# Fitting a helical minibinder to an archaeal TFIIS-type protein

How can a pair of helices grip a surface made largely of strands and loops? This site, on a TFIIS-type domain-containing protein from Archaea, mixes oily side chains with acidic ones and exposed backbone. A binder has to cover the nonpolar parts while compensating any polar group it takes away from water.

The target sequence: MMKKETVRKSMTYTIDLTKIDGDGAFPCPKCGTIISPDDESEETYQIVETKVKDDELAELMLTCNKCGCTIKLTGFLSQPES

The starting minibinder, 83 residues long: NLRRMHRELQRILRNVLRDGMYHIKEIRRLMRLGRSGRMSRREAMRRIERHMMMMRMLNMIAREANEPLHMVMLMMRLAAALQ

Predicted structure:
Amino acid sequence: MMKKETVRKSMTYTIDLTKIDGDGAFPCPKCGTIISPDDESEETYQIVETKVKDDELAELMLTCNKCGCTIKLTGFLSQPES
Amino acid sequence: NLRRMHRELQRILRNVLRDGMYHIKEIRRLMRLGRSGRMSRREAMRRIERHMMMMRMLNMIAREANEPLHMVMLMMRLAAALQ
């Protein structure tokens, strides 16, 4: 009865910062908790990794402290690759 | 103190995130103003260049923070495991 549709997937969610309007707040894609860069409490999320490509910041990796999912933030690169 | 170091690194990286988003949005706004003629192209480019310089500094800060962040988080996990 309960074996279908319960396939555990280890997914990293990706959010493109250039598509976030307003003050930069966005909902956690898994649980909906609002994550804001202005939140100084450290209770909602924490940054767990930075990735740099070609001497530019490529990604920030976050963990949502409410649900534990990993969120990859992109959109820091402002390079014309052509 | 590991917890203090972790808090400081989080604050630094949150500032990188916040300021980076601000500069990305300003660059796009200034490009639009220069294209529309509401600001001279020379003035728009000058302001864009300032924002791009700030983005390069933020990139350097984030790059330099990566190893200390990893180290502090590892040490905190080890300390918790030994309790």

All structures and binding outcomes here come from computation, not from experiment. Each candidate makes one substitution in the baseline, the best design up to that point, and is compared with it.

## A62K

What happens when a small alanine in the binder's second helix becomes lysine?

Prediction: Computed binding goes down. Both residues touch target T50 and hydrogen-bond to it through their backbone, but lysine trades target L57 for L60. A charge probably sits poorly among these leucines. Alanine stays.

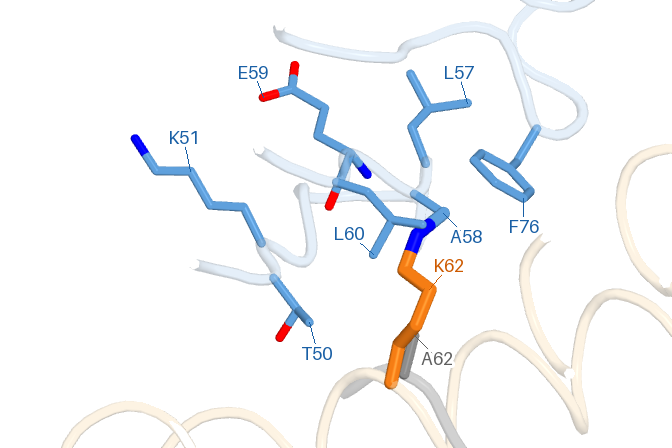
A62K, with the old side chain in gray, the new one in orange, and target residues including T50, L57 and L60 in blue. Only one of the repeated predictions is pictured each time, with dashes for its possible hydrogen bonds; the text goes by what most predictions agree on, which may be fewer bonds.

## R7K

Does it matter which positive residue occupies position 7 of the first helix?

Prediction: Computed binding is essentially unchanged. Arginine rests against target E42, whereas lysine only grazes it, suggesting that this packing adds little. The baseline keeps arginine.

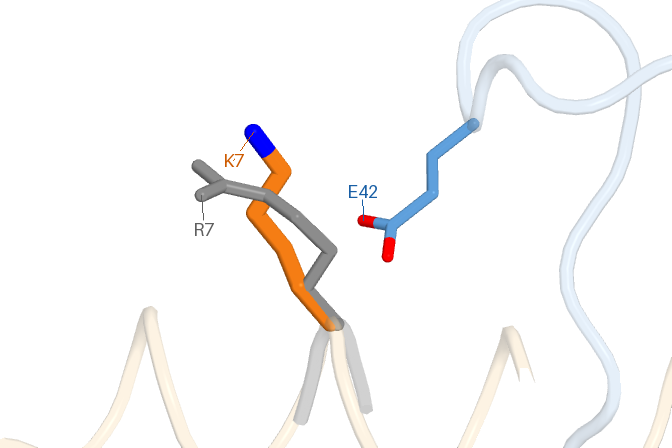
R7K beside target E42.

## V16W

How does tryptophan compare with valine at position 16 of the first helix?

Prediction: It is expected to reduce affinity. Valine hardly reaches target L57, while tryptophan presses against target L57, L60 and F76. However, binder L17 loses contact with target L17, so the added bulk may disturb its neighbor. Valine remains.

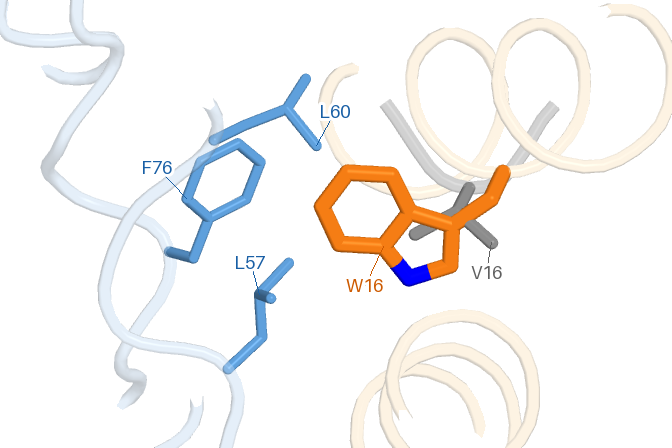
V16W with target L57, L60 and F76.

## M21L

What if a flexible methionine in the first helix becomes a branched leucine?

Prediction: The calculation has no clear preference. Leucine retains target L17 and G24 and exchanges target I20 for P37, which binder R18 stops packing against. This looks like an even trade, and methionine stays.

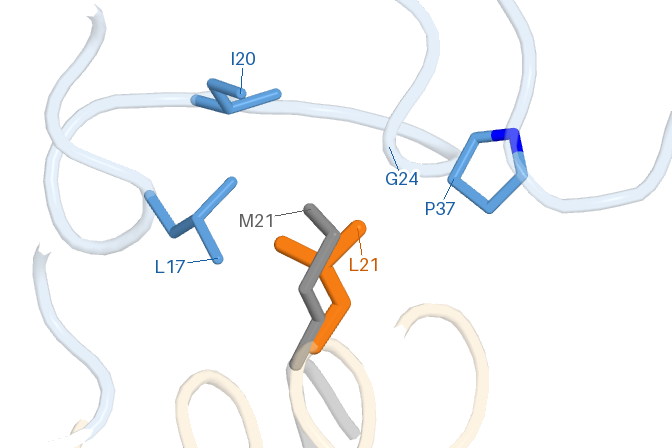
M21L among target L17, I20, G24 and P37.

## L13P

What does proline do at position 13, within the first helix?

Prediction: It is predicted to destabilize the complex. Leucine spans target strand residues I47 and T50, but proline reaches only I47. Proline also lacks the backbone NH that a helix uses for hydrogen bonding, which may explain the contact shifts elsewhere. Leucine is retained.

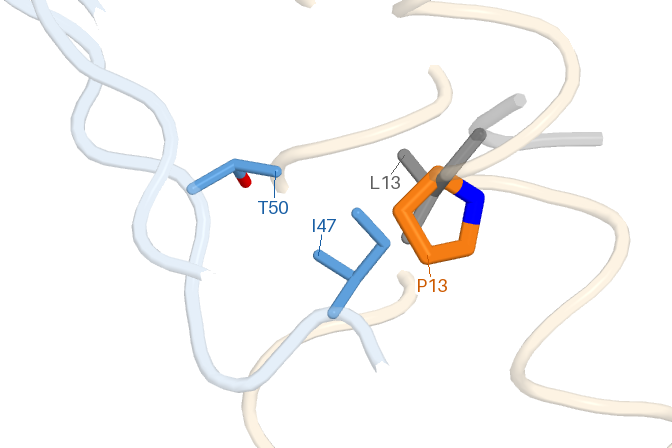
L13P opposite target I47 and T50.

## A62T

How does threonine fare at binder position 62?

Prediction: Computed binding holds about level. Threonine preserves the packing against target T50 and L57, although binder positions 62 and 66 each lose a hydrogen bond to T50. The spot seems to tolerate a modest side chain better than a long, charged one. Alanine stays.

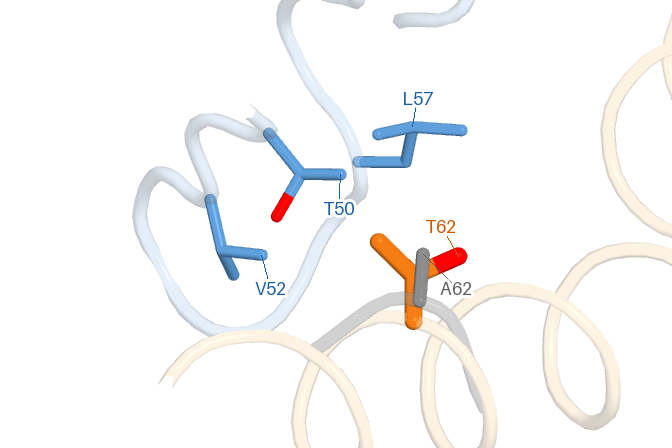
A62T near target T50, V52 and L57.

## L17F

What follows when binder L17, in the first helix, becomes aromatic?

Prediction: Computed binding goes up. Leucine sits among target L17, P37, L60, L73 and F76. Phenylalanine gives up L60 and F76 but reaches target S36 and Y45, and its broad ring plausibly fills this mostly nonpolar pocket better. L17F enters the baseline.

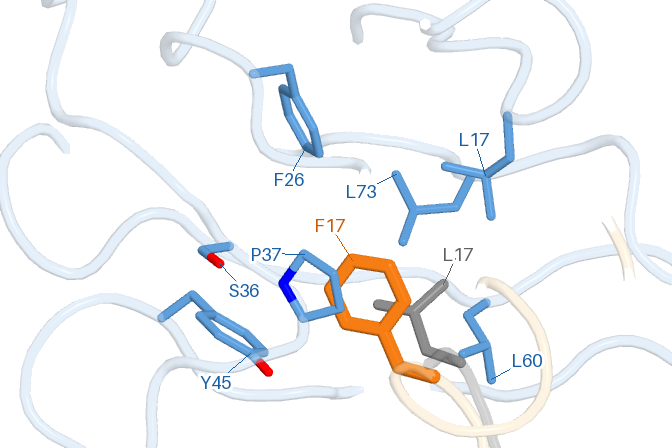
L17F with target L17, S36, P37, Y45, L60 and L73.

## M21F

With binder F17 in place, what does a ring do one turn along the helix?

Prediction: Expected affinity stays about the same. Methionine now touches target L17, G24 and P37. Phenylalanine leaves P37 and adds target loop residues I20, G22 and D23, but binder M55 and N59 lose target L77, perhaps offsetting the gain. Methionine remains.

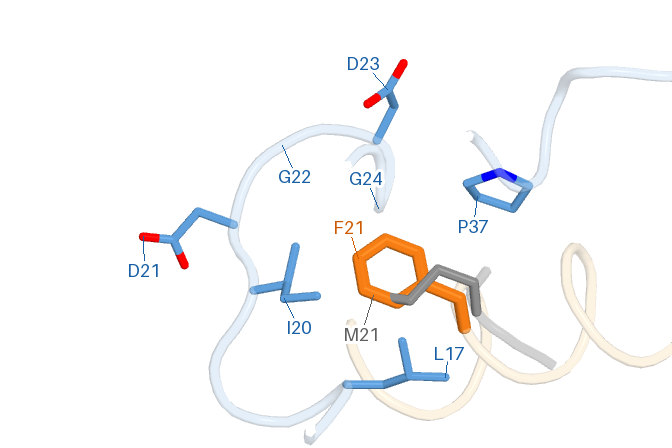
M21F near target L17, I20, G22, D23, G24 and P37.

## L13A

What is the effect of trimming binder L13 to alanine?

Prediction: This candidate is expected to be a weaker binder. Alanine keeps target I47 but loses T50, as proline does. Because alanine suits helices, the result suggests that leucine's reach matters in itself. The baseline stands.

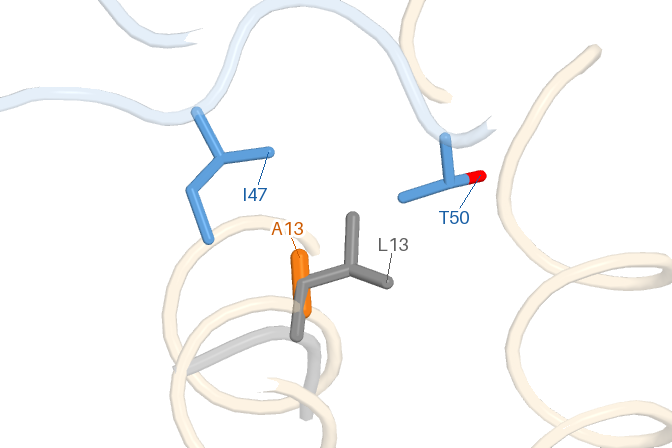
L13A facing target I47 and T50.

## I24G

What if position 24 of the first helix has no side chain?

Prediction: Computed binding barely moves. Isoleucine contacts target L17, T18 and F76, while glycine merely brushes F76, and binder R28 loses hydrogen bonds to the target backbone. The contacts do not explain why this costs so little. Isoleucine stays.

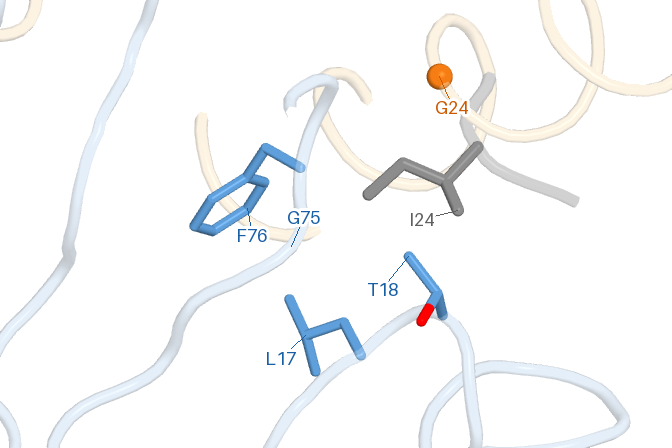
I24G with target L17, T18 and F76.

## L13F

How does binder position 13 respond to phenylalanine?

Prediction: Computed binding goes down sharply. The ring keeps target I47 and T50 and adds L60, but the backbone of binder A62 loses its hydrogen bond to T50. The extra bulk may wedge the second helix away from the strand. Leucine remains.

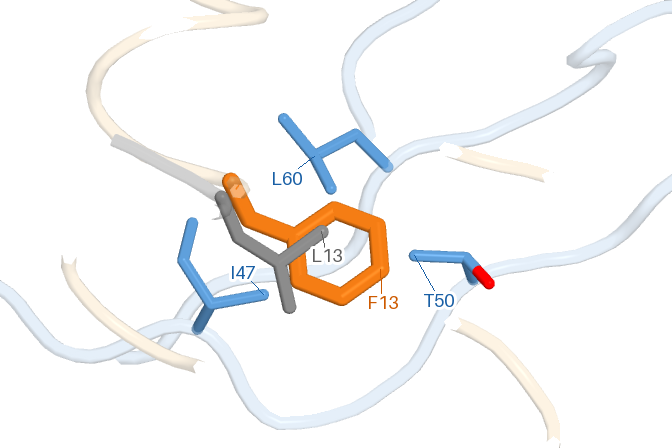
L13F against target I47, T50 and L60.

## F17S

What happens with a small, polar serine at binder position 17?

Prediction: The calculation disfavors it. The ring's contacts with target L17, S36, P37, Y45 and L73 vanish, and serine touches only target F76. The pocket is probably left underfilled, and the baseline keeps phenylalanine.

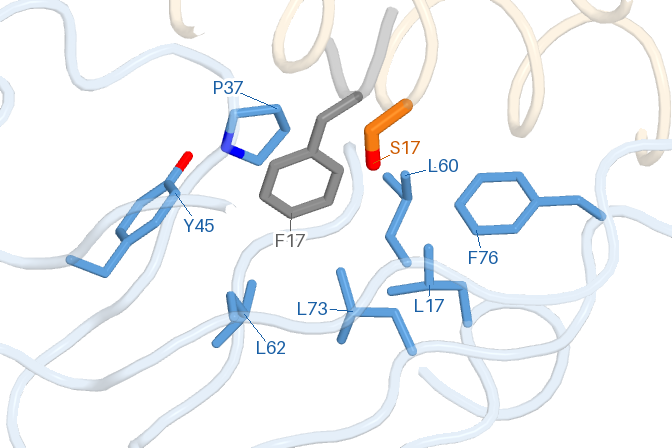
F17S amid target L17, P37, Y45, L73 and F76.

## N59A

What comes of replacing an asparagine in the second helix with alanine?

Prediction: The substitution is expected to enhance affinity. In the current baseline, asparagine leans on target L77, whereas alanine settles against target E56 and L57. Alanine favors helices and has no amide to strip of water, and either property could help. The baseline becomes L17F+N59A.

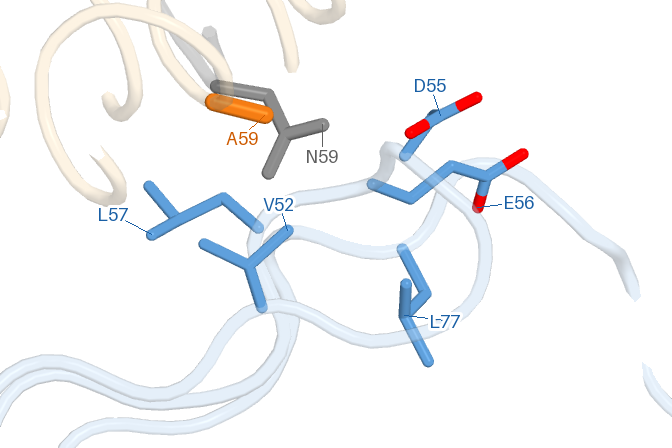
N59A with target E56, L57 and L77.

## R63K

How does lysine compare with arginine at position 63 of the second helix?

Prediction: The two come out about even in the calculation. Both touch target V52, but lysine lacks the salt bridge to target D55, which suggests that this charge pair contributes little. Arginine stays.

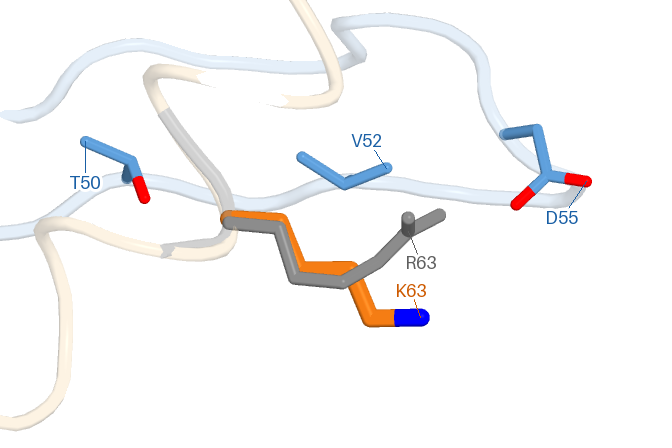
R63K beside target V52 and D55.

## F17W

What if the ring at binder position 17 grows into tryptophan?

Prediction: It is predicted to stabilize the complex. Tryptophan retains target P37, Y45, L60 and L73, releases target L17, and gains target F26, S36 and L62. The larger ring system appears to fill the pocket more completely. Binder H6 also gains a hydrogen bond to target E42. W17 is carried forward alongside A59.

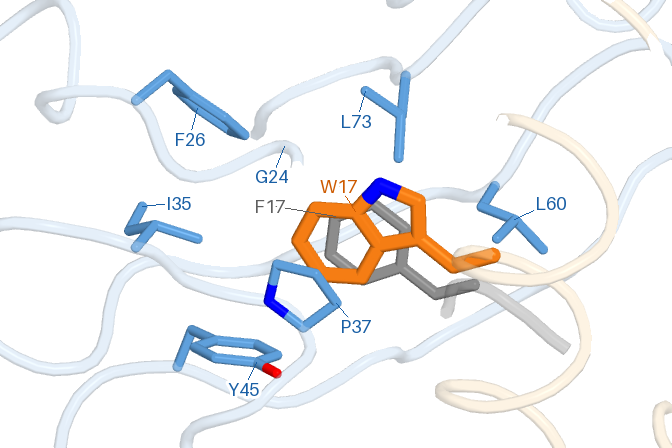
F17W among target F26, P37, Y45, L60 and L73.

## I24G alongside W17 and A59

How does glycine at binder position 24 behave in this baseline?

Prediction: No clear change in affinity is expected. Isoleucine's packing against target F76 dwindles to a light touch, while binder W17 picks up F76 and may compensate. The substitution is not adopted.

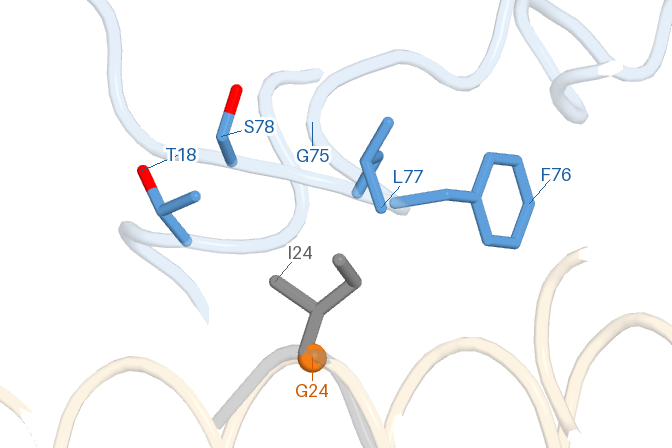
I24G near target T18, F76 and L77.

## M21F alongside W17 and A59

What does phenylalanine at binder position 21 do next to tryptophan?

Prediction: Computed binding remains similar. The ring keeps methionine's contacts with target L17, D23 and G24 and adds I20 and G22. This patch seems to accept several nonpolar shapes equally well. Methionine stays.

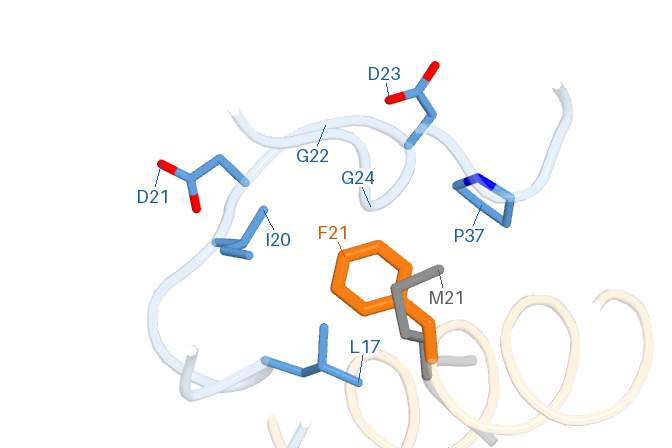
M21F with target L17, I20, G22, D23 and G24.

## H70Q

What changes when a histidine in the second helix becomes glutamine?

Prediction: The calculation is roughly indifferent. Histidine has no lasting contact with the target, while glutamine hydrogen-bonds to the backbone of target V48. Binder N66 meanwhile loses a hydrogen bond to target T50, possibly canceling the benefit. Histidine remains.

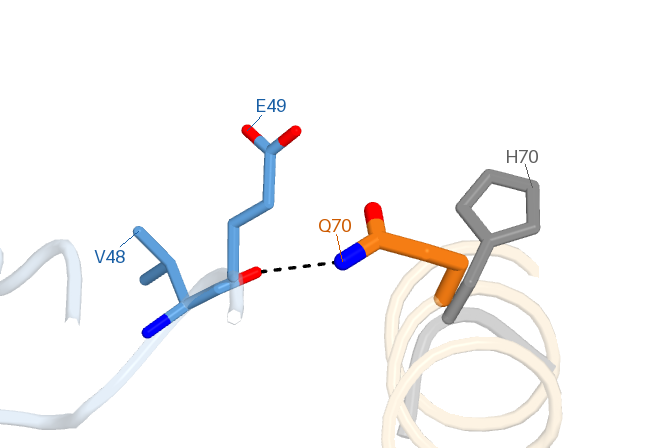
H70Q beside target V48 and E49.

## L69F

How does phenylalanine fare in place of leucine at position 69 of the second helix?

Prediction: This candidate is expected to be a much weaker binder. Leucine rests on target V48, but phenylalanine finds no stable partner on the target. Binder M73 also loses V48, and distant binder H6 loses its hydrogen bond to target E42, hinting that the ring shifts how the binder sits. Leucine stays.

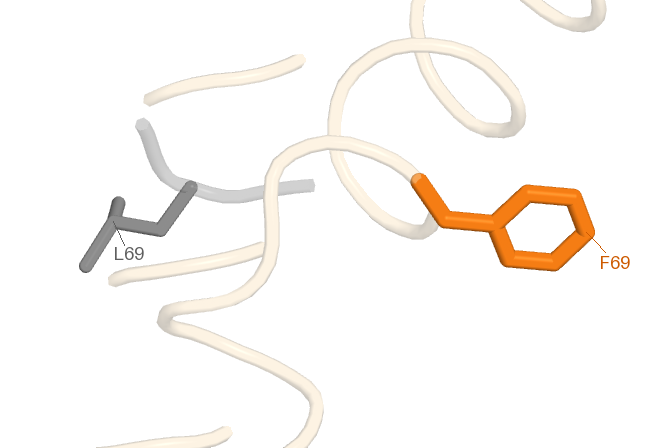
L69F, with the old binder laid onto the new pose and no target residue close enough to draw.

## L17W+N59A

The best design overall carries L17W+N59A relative to the start, with tryptophan reached by way of phenylalanine. The calculation favors it over the start by a wide margin and models its interface with confidence.

Its sequence: NLRRMHRELQRILRNVWRDGMYHIKEIRRLMRLGRSGRMSRREAMRRIERHMMMMRMLAMIAREANEPLHMVMLMMRLAAALQ

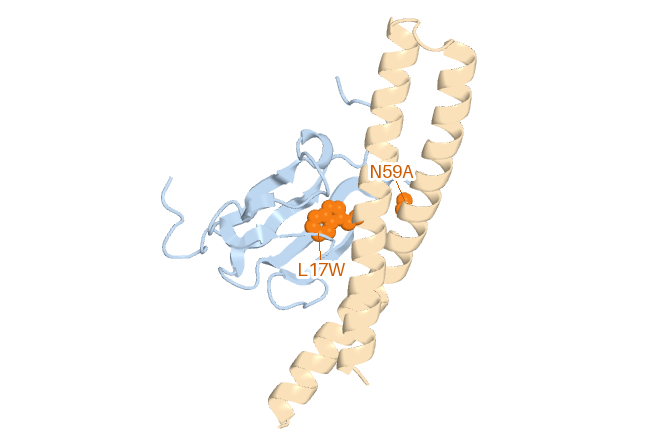
The whole final complex, with the target in pale blue, the binder in pale orange and the L17W+N59A side chains as orange spheres.

## What this target wants from a binder

The predictions favor a large aromatic residue at binder position 17, in the pocket lined by target F26, P37, Y45, L60, L62 and L73. Along the target strand they prefer leucine, at binder position 13 against target I47 and T50, and at position 69 against target V48. They also favor alanine at binder position 59, beside target E56 and L57, and a small residue at 62.

In the final model, binder Q10 and N66 flank this packing with hydrogen bonds to the target backbone, though no candidate substitutes them. Binder positions 7, 21, 24, 63 and 70 tolerate the substitutions tried, without a predicted gain.

The calculations argue most strongly against phenylalanine at binder position 13 or 69. They also disfavor proline or alanine at 13, tryptophan at 16, serine at 17 and lysine at 62. Among the positions tested, extra bulk is predicted to pay only at 17, where the target offers a pocket to receive it.